# Fitting a minibinder to the strand edge and helix of a bacterial toxin

This site on a bacterial toxin poses a mixed chemical problem. A strand edge offers backbone hydrogen bonds, a neighbouring helix offers small nonpolar side chains, and charges of both signs lie around them. A 74-residue minibinder has to meet all of these with one surface.

Target sequence: MVFVETSVFTKRIVRLGLDDALRGLQLELLENPTAGDLDPGTGGLRKVRMPDPTRGKGKRGGGRVHYLWLPHRGMIYLLFAYSKDEDDTLSEQQKRALRAVVEGIKKERSA

Starting binder sequence: ESEEPMLTFLVKIYYIAGGELRVYRVRVDIIDVEGDYLVIRVDGKVYRLPASEFDKKVYEIAQEAKRRIREALQ

Predicted structure:
């Protein structure tokens, strides 16, 4: 299994201190790549909650990860992560690049 | 010629060496989007390809990295 992380995903994981939670998620996805819920209208993107490693430290719900699983390649794209405690959006350039990649992957799958 | 990418993908290949889990990383930069084409940069080389072929390109990069890991572990 190959994991492909975007720069925005990796930076967010580090900023939120979620490295251990990410490892747990990767192990879960290795066993069950469809663990995340399919996000309607996104063309195959999935979302999943990372484990909450701390209870009673004020963190609620843990982080949420949006990913794409490509079974024909054995690859998972970890696209971005966020938490409800932080308001964060992608730049317009990041949105354009990500949209082009996701749409391109969708075109390949339907061919 | 832009040095700042629109978005970067980090391709991570996990492997075992000497009983330890290690990771091989390859950076893929998205430099520009031109209609249905992407301009990407990998190891200082620039490629222009249809966006529909991006996933195939990343797969090829991953397969080459796996080959290099195998050779290094012989």
């Amino acid at each position: 299994m190959v994991f492909v992380e975007t720069s925005v995903f990796t930076k967010r994981i580090v900023r939120l201190g979620l490295d251990d939670a990410l490892r747990g998620l990767q192990l879960e996805l290795l066993e069950n790549p469809t663990a995340g819920d399919l996000d309607p209208g996104t063309g195959g993107l999935r979302k999943v909650r990372m484990p909450d490693p701390t209870r009673g430290k004020g963190k609620r719900g843990g982080g949420r990860v949006h990913y794409l699983w490509l079974p024909h390649r054995g690859m998972i794209y970890l696209l971005f992560a966020y938490s409800k405690d932080e308001d964060d959006t992608l730049s317009e350039q990041q949105k354009r690049a990500l949209r082009a990649v996701v749409e391109g992957i969708k075109k390949e799958r339907s061919a | 010629e832009s040095e700042e990418p629109m978005l970067t993908f980090l391709v991570k290949i996990y492997y075992i060496a000497g009983g330890e889990l290690r990771v091989y990383r390859v950076r893929v930069d998205i430099i520009d989007v031109e209609g249905d084409y992407l301009v990407i940069r990998v190891d200082g080389k620039v490629y222009r390809l249809p966006a529909s072929e991006f996933d195939k390109k990343v797969y090829e990069i991953a397969q080459e990295a796996k080959r290099r890991i195998r050779e290094a572990l012989q």

The structures and binding effects described here may be plausible, but all are computed and none is measured.

Initially, the binder's first strand pairs with the target's strand around Phe3 to Ser7, while its helix lies near target Arg73, Met75 and Val101. Substitutions always refer to the binder. Each mutant is made from, and compared with, the best design so far, called the incumbent.

## L7G/D55N

Is L7G/D55N predicted to improve on the incumbent? No, it is a step backward. Binder Leu7 nestles among target Thr6, Val8, Ala97 and Leu98, contacts that glycine gives up, and neighbouring Thr8 loses a hydrogen bond to target Ser7. On the helix, Asn55 trades aspartate's salt bridge with target Arg73 for a hydrogen bond to Glu108. The vacated nonpolar site is a plausible cost, though the two effects are not separated.

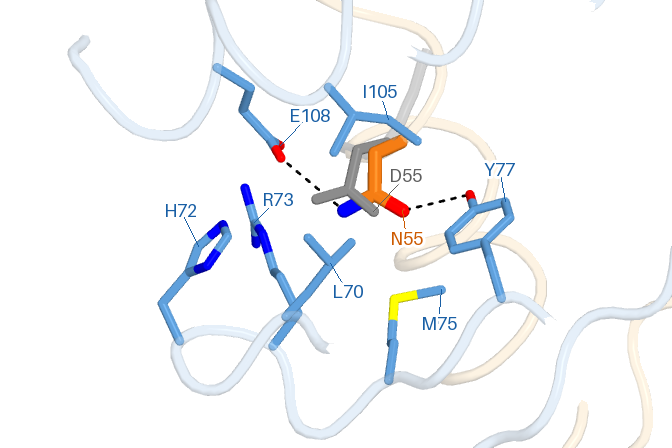
D55N, with the old side chain gray, the new one orange, and target residues including Arg73, Tyr77 and Glu108 blue. Each close-up shows one of several predicted models, with close polar atoms joined by dashes; a bond that most other predictions lack is treated as absent in the text.

## K12R/A51V/F54S

Can K12R/A51V/F54S be regarded as beneficial for predicted binding? No, it is detrimental. Arg12 preserves lysine's salt bridge with target Glu5, and Val51 reaches target Gly104. Ser54, however, only grazes target Val101, which phenylalanine covered, and binder Asp55 loses its hydrogen bond to target Tyr77. Replacing a large nonpolar ring with a small polar group may explain the decline.

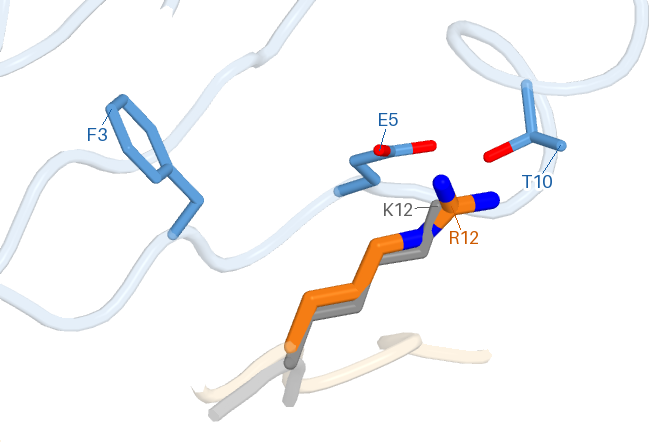
K12R beside target Phe3, Glu5 and Thr10.

## A51L/A62S

Is it true, as a colleague suggests, that A51L/A62S is predicted to bind more poorly than the incumbent? No, binding is comparable. Leu51 makes fuller contact with target Ala100, and Ser62 touches target Val2 as alanine did. Both positions appear tolerant of these changes, but neither substitution is kept.

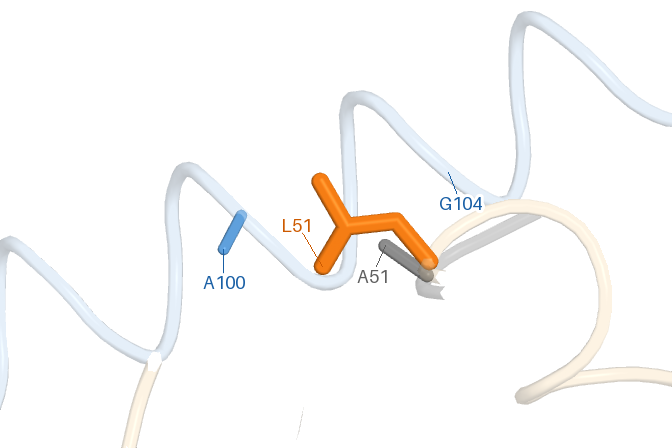
A51L near target Ala100 and Gly104.

## Y14R/F54L

Does Y14R/F54L improve on the incumbent in the prediction? No, it falls behind. Arg14 hydrogen-bonds to target Gln26, which tyrosine only brushed, and Leu54 still meets target Val101. Contact with target Ala97 passes from binder Ile30 to Val33. Leucine may fill the space less well than a ring, but the contacts offer no clear explanation.

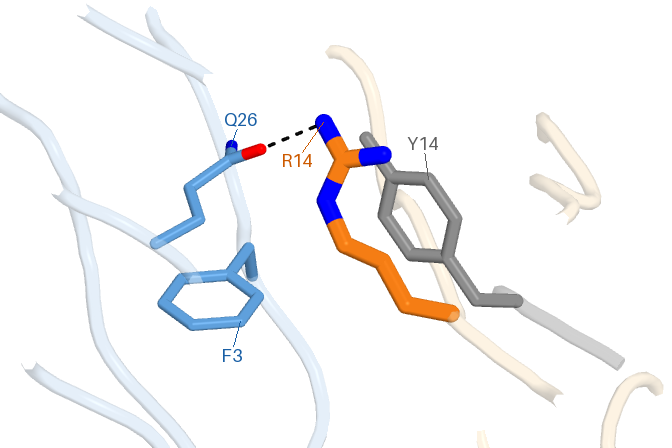
Y14R near target Phe3 and Gln26.

## F9R/L10E

Is F9R/L10E expected to help the binder engage the target? No, it is strongly detrimental, and no reliable bound arrangement emerges. In the incumbent, Phe9 sits among target Val4, Thr6, Tyr77 and Val101, while Leu10 pairs its backbone with target Glu5. Arginine would put a charge into a largely nonpolar pocket, and glutamate would bring like charges together. Either could be damaging.

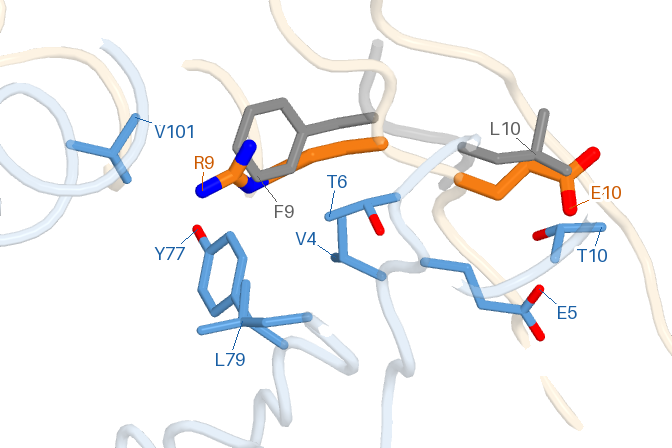
F9R/L10E with target residues including Val4, Glu5, Tyr77 and Val101.

## L10I/D55N/Y59H

Would a colleague be right to expect poorer binding from L10I/D55N/Y59H? No, it is predicted to bind more strongly and becomes the incumbent. Ile10 retains the backbone bond to target Glu5, and its branched side chain suits a strand. His59 keeps tyrosine's contacts with target Arg73 and Met75, and binder Lys56 now touches Arg73 too.

Asn55 gives up the Arg73 salt bridge but hydrogen-bonds to target Tyr77 and Glu108, plausibly relieving repulsion between aspartate and Glu108. D55N also appeared in the losing mutant with L7G, which points suspicion there toward the glycine.

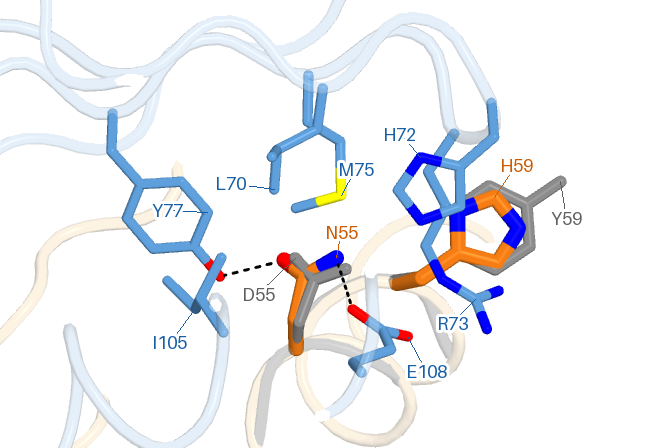
D55N/Y59H with target residues including Arg73, Met75, Tyr77 and Glu108.

## T8P/A62E

Is T8P/A62E a predicted improvement on the new incumbent? No, it is a large step backward. Pro8 retains some backbone pairing with target Ser7 but loses threonine's additional hydrogen bond, consistent with proline's lack of an amide hydrogen. Glu62 places a charge against nonpolar target Val2, and binder Lys56 and His59 both lose contact with target Arg73. Strand and helix may each suffer.

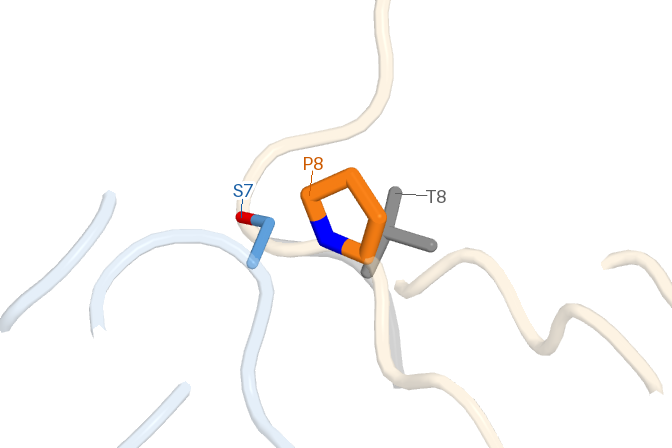
T8P beside target Ser7.

## K12R/L38Y/K56Y

Can K12R/L38Y/K56Y be counted as beneficial in the model? No, it is highly detrimental, leaving no dependable complex to inspect. Arg12 kept the salt bridge to target Glu5 in an earlier mutant, so the tyrosines may be more suspect. One replaces Leu38, which skims target Ala100 and Val101, and the other replaces Lys56 beside target Arg73. Crowding is possible but unconfirmed.

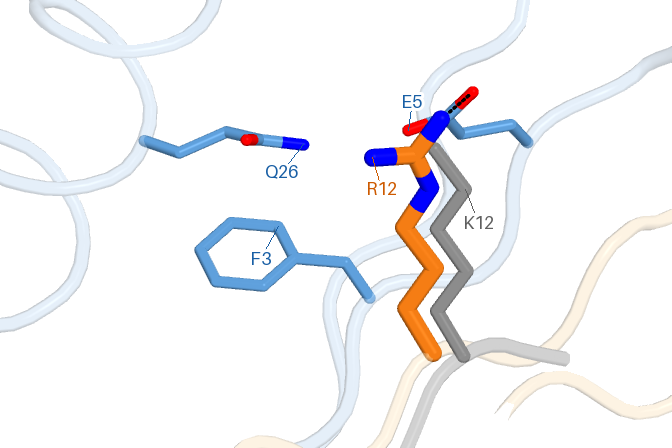
K12R with target Phe3, Glu5 and Gln26.

## L21E/R27P

Is a colleague correct that L21E/R27P should bind more poorly? No, predicted binding is stronger, and both substitutions are carried forward. Leu21 on the binder's second strand had no lasting contact, whereas Glu21 forms a salt bridge with target Arg23. Binder Tyr14 also settles against target Gln26. Position 27 stays clear of the target, so the new charge pair is the likelier explanation, although proline could act through the fold.

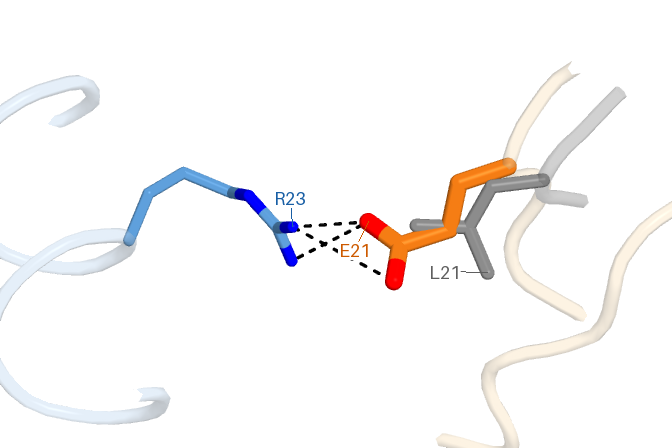
L21E beside target Arg23.

## E20K/V26I/I30V

Does the model place E20K/V26I/I30V ahead of the incumbent? No, they are roughly equal, and the incumbent stays. Second-strand positions 20 and 26 make no persistent target contact before or after. Val30 rests against target Ala97 as isoleucine did, suggesting that a slightly smaller nonpolar group suffices.

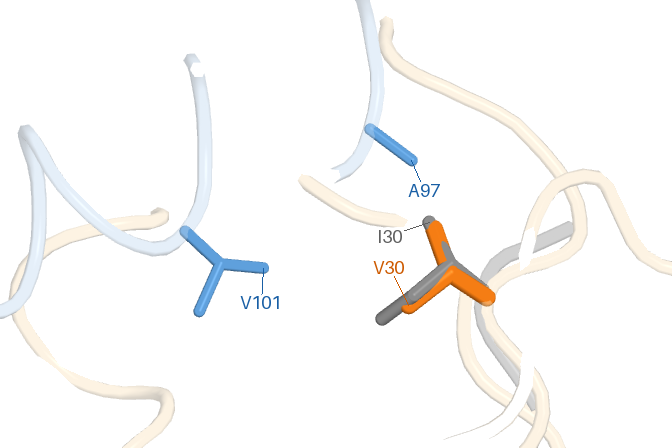
I30V near target Ala97 and Val101.

## E1N/V11I

Is E1N/V11I beneficial for predicted engagement of the target? Yes, it is, and this mutant becomes the incumbent. The terminal residue stays away from the target, and Ile11, like valine, only brushes target Val2, Phe3 and Val4. The contacts do not explain the gain.

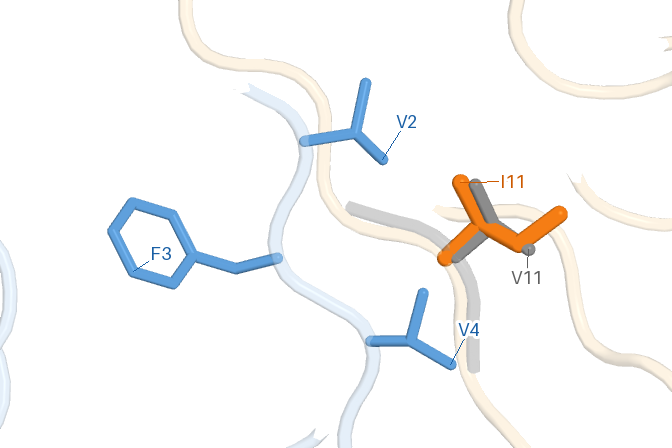
V11I alongside target Val2, Phe3 and Val4.

## R22K/K56R

Is it true that R22K/K56R weakens predicted binding? No, binding is comparable, and the incumbent is retained. Position 22 has no regular target partner with either side chain. Arg56 keeps lysine's contact with target Arg73 while bringing the positive charges close together, with no evident net effect.

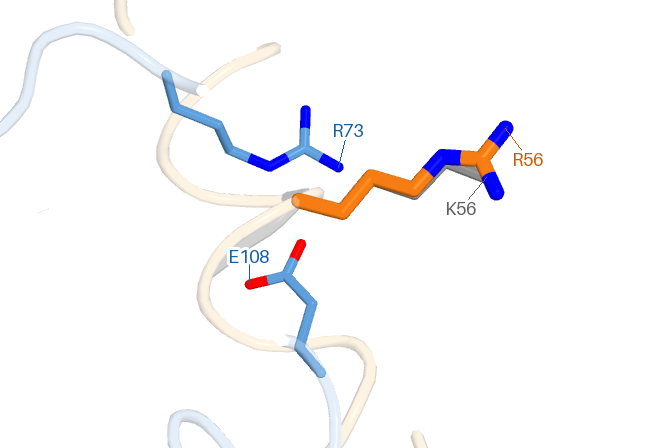
K56R near target Arg73 and Glu108.

## A51F/S52R

Is A51F/S52R predicted to surpass the incumbent? No, it is roughly equal and is set aside. Phe51 lies against target Ala100 and Glu103, while Arg52, like serine, merely skims target Gly104, Lys107 and Glu108. Binder Val33 and Leu38 also gain contacts with that helix. As with Leu51, extra bulk here brings no apparent advantage.

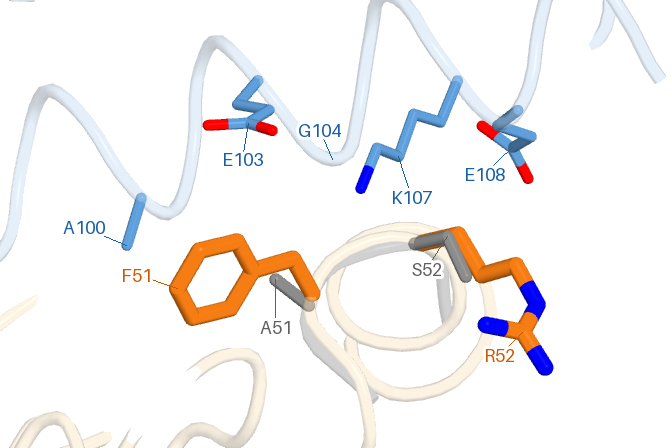
A51F/S52R with target Ala100, Glu103, Gly104, Lys107 and Glu108.

## M6I/I30S

Can M6I/I30S be expected to benefit binding? No, it is predicted to be very detrimental. Met6 spans target Gln93, Arg96 and Ala97, whereas the shorter, branched Ile6 meets Gln93 and Gln94. Ser30 also lets go of target Ala97. Although binder Val33 picks up that residue, losing its original nonpolar neighbours may account for the drop.

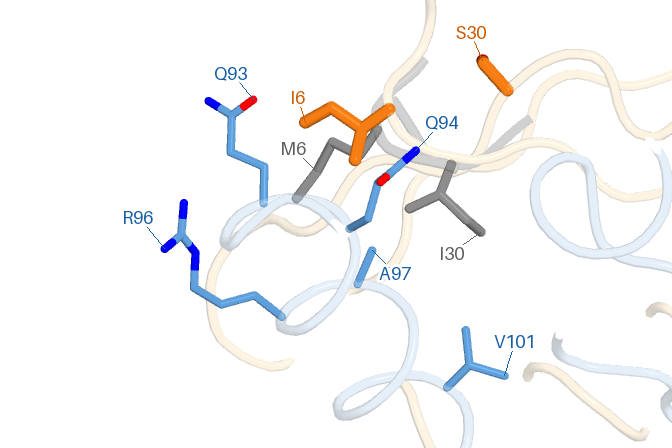
M6I/I30S with target residues including Gln93, Gln94, Arg96 and Ala97.

## F9Y/Y14W/F54L

Would a colleague be right that F9Y/Y14W/F54L binds more poorly in the model? Yes, and by a wide margin. Tyr9 keeps phenylalanine's neighbours but brings a hydroxyl into a largely nonpolar pocket. Trp14 loses tyrosine's hydrogen bond to target Gln26 and only grazes Arg23, while Leu54 scarcely reaches target Val101. Binder Asn55 also loses its bond to target Tyr77. Several small misfits may add up.

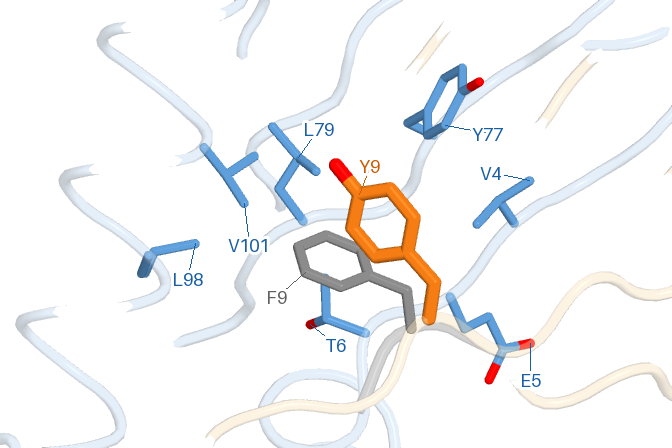
F9Y among target residues including Val4, Thr6, Tyr77 and Val101.

## L7G/S52G/F54A

Is L7G/S52G/F54A predicted to improve on the incumbent? No, it falls far behind. Gly7 abandons the patch around target Val8 and Leu98, Ala54 no longer reaches target Val101, and binder Met6 loses its hold on the target helix. Gly52 remains peripheral, as serine was. Removing both large nonpolar side chains probably leaves the interface poorly filled.

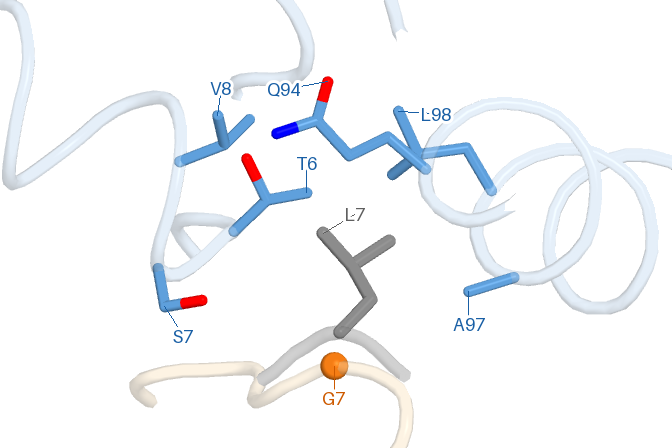
L7G with target residues including Thr6, Val8, Ala97 and Leu98.

## L7A/F54Y/N55F

Does L7A/F54Y/N55F benefit predicted engagement? No, it is severely detrimental, and the binder cannot be placed with any certainty. Alanine would underfill Leu7's site, tyrosine would add a hydroxyl near target Val101, and Phe55 could not reproduce asparagine's hydrogen bonds to target Tyr77 and Glu108. Their shares of the loss are unknown.

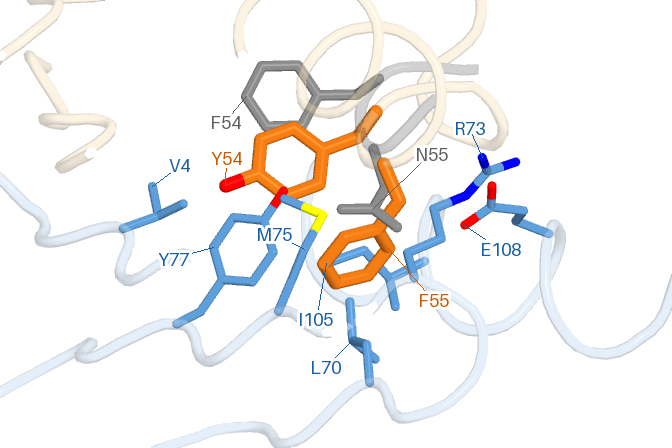
N55F/F54Y laid onto the earlier design's pose, with target residues including Val4, Tyr77 and Glu108.

## M6W/N55K/K56N

Is a colleague right to predict poorer binding for M6W/N55K/K56N? No, it is comparable, and the incumbent stands. Trp6 retains target Gln93 and Arg96 but not Ala97. Lys55 exchanges asparagine's hydrogen bonds for contact with target Leu70 and Ile105, while Asn56 hydrogen-bonds to target Arg73, which lysine simply touched. Gains and losses may cancel, so Asn55 does not appear indispensable.

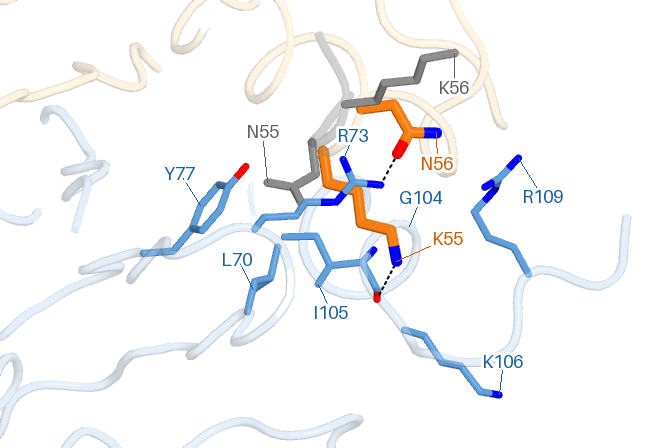
N55K/K56N with target residues including Leu70, Arg73, Tyr77 and Ile105.

## L7T/K12W/K56R

Does L7T/K12W/K56R come out ahead in the prediction? No, it is a step backward. Thr7 hydrogen-bonds to target Ser7 but forfeits leucine's nonpolar contacts. Trp12 keeps backbone pairing with target Phe3 yet cannot form the salt bridge to Glu5. Arg56 again sits near the like charge of target Arg73, but it was tolerated earlier, making the other substitutions likelier causes.

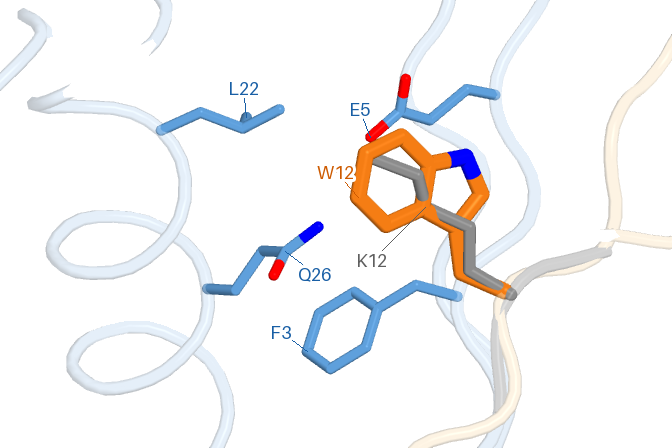
K12W with target Phe3, Glu5, Leu22 and Gln26.

## The final design and what the target wants

The best design carries E1N/L10I/V11I/L21E/R27P/D55N/Y59H. It is predicted to bind far better than the starting design, with a confidently modelled interface.

Final binder sequence: NSEEPMLTFIIKIYYIAGGEERVYRVPVDIIDVEGDYLVIRVDGKVYRLPASEFNKKVHEIAQEAKRRIREALQ

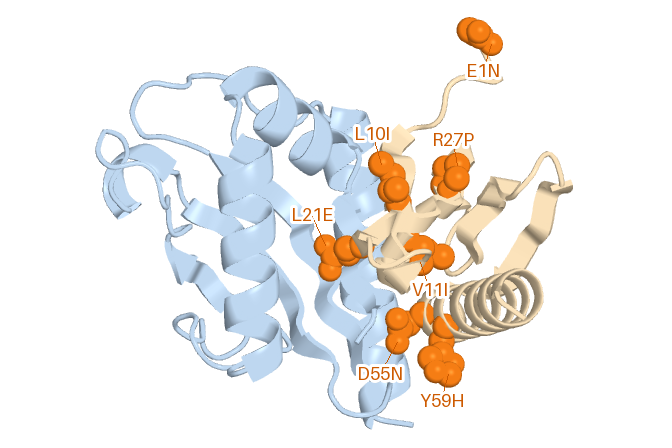
The final complex, with the target pale blue, the binder pale orange and side chains that differ from the start as orange spheres.

The predictions favor a binder strand whose positions 8, 10 and 12 pair with the backbone of target Ser7, Glu5 and Phe3. They also favor large nonpolar side chains: Leu7 against target Val8 and Leu98, Phe9 among target Val4, Tyr77 and Val101, and Phe54 on Val101. Every mutant altering one of these three fares worse, although always alongside other substitutions. Along the target helix, methionine or tryptophan suits binder position 6, and isoleucine or valine suits position 30.

Around this core, the favored design matches polar partners: binder Lys12 with target Glu5, Tyr14 with target Gln26, Glu21 with target Arg23, Asp36 with target Lys107, and Asn55 with target Tyr77 and Glu108. Binder His59 covers target Arg73 and Met75, while added bulk at 51 and 52 earns no clear gain.

The predictions argue against shrinking the nonpolar anchors or making them polar, and they suggest caution with proline in the pairing strand and with acidic side chains next to target Glu5 or Glu108.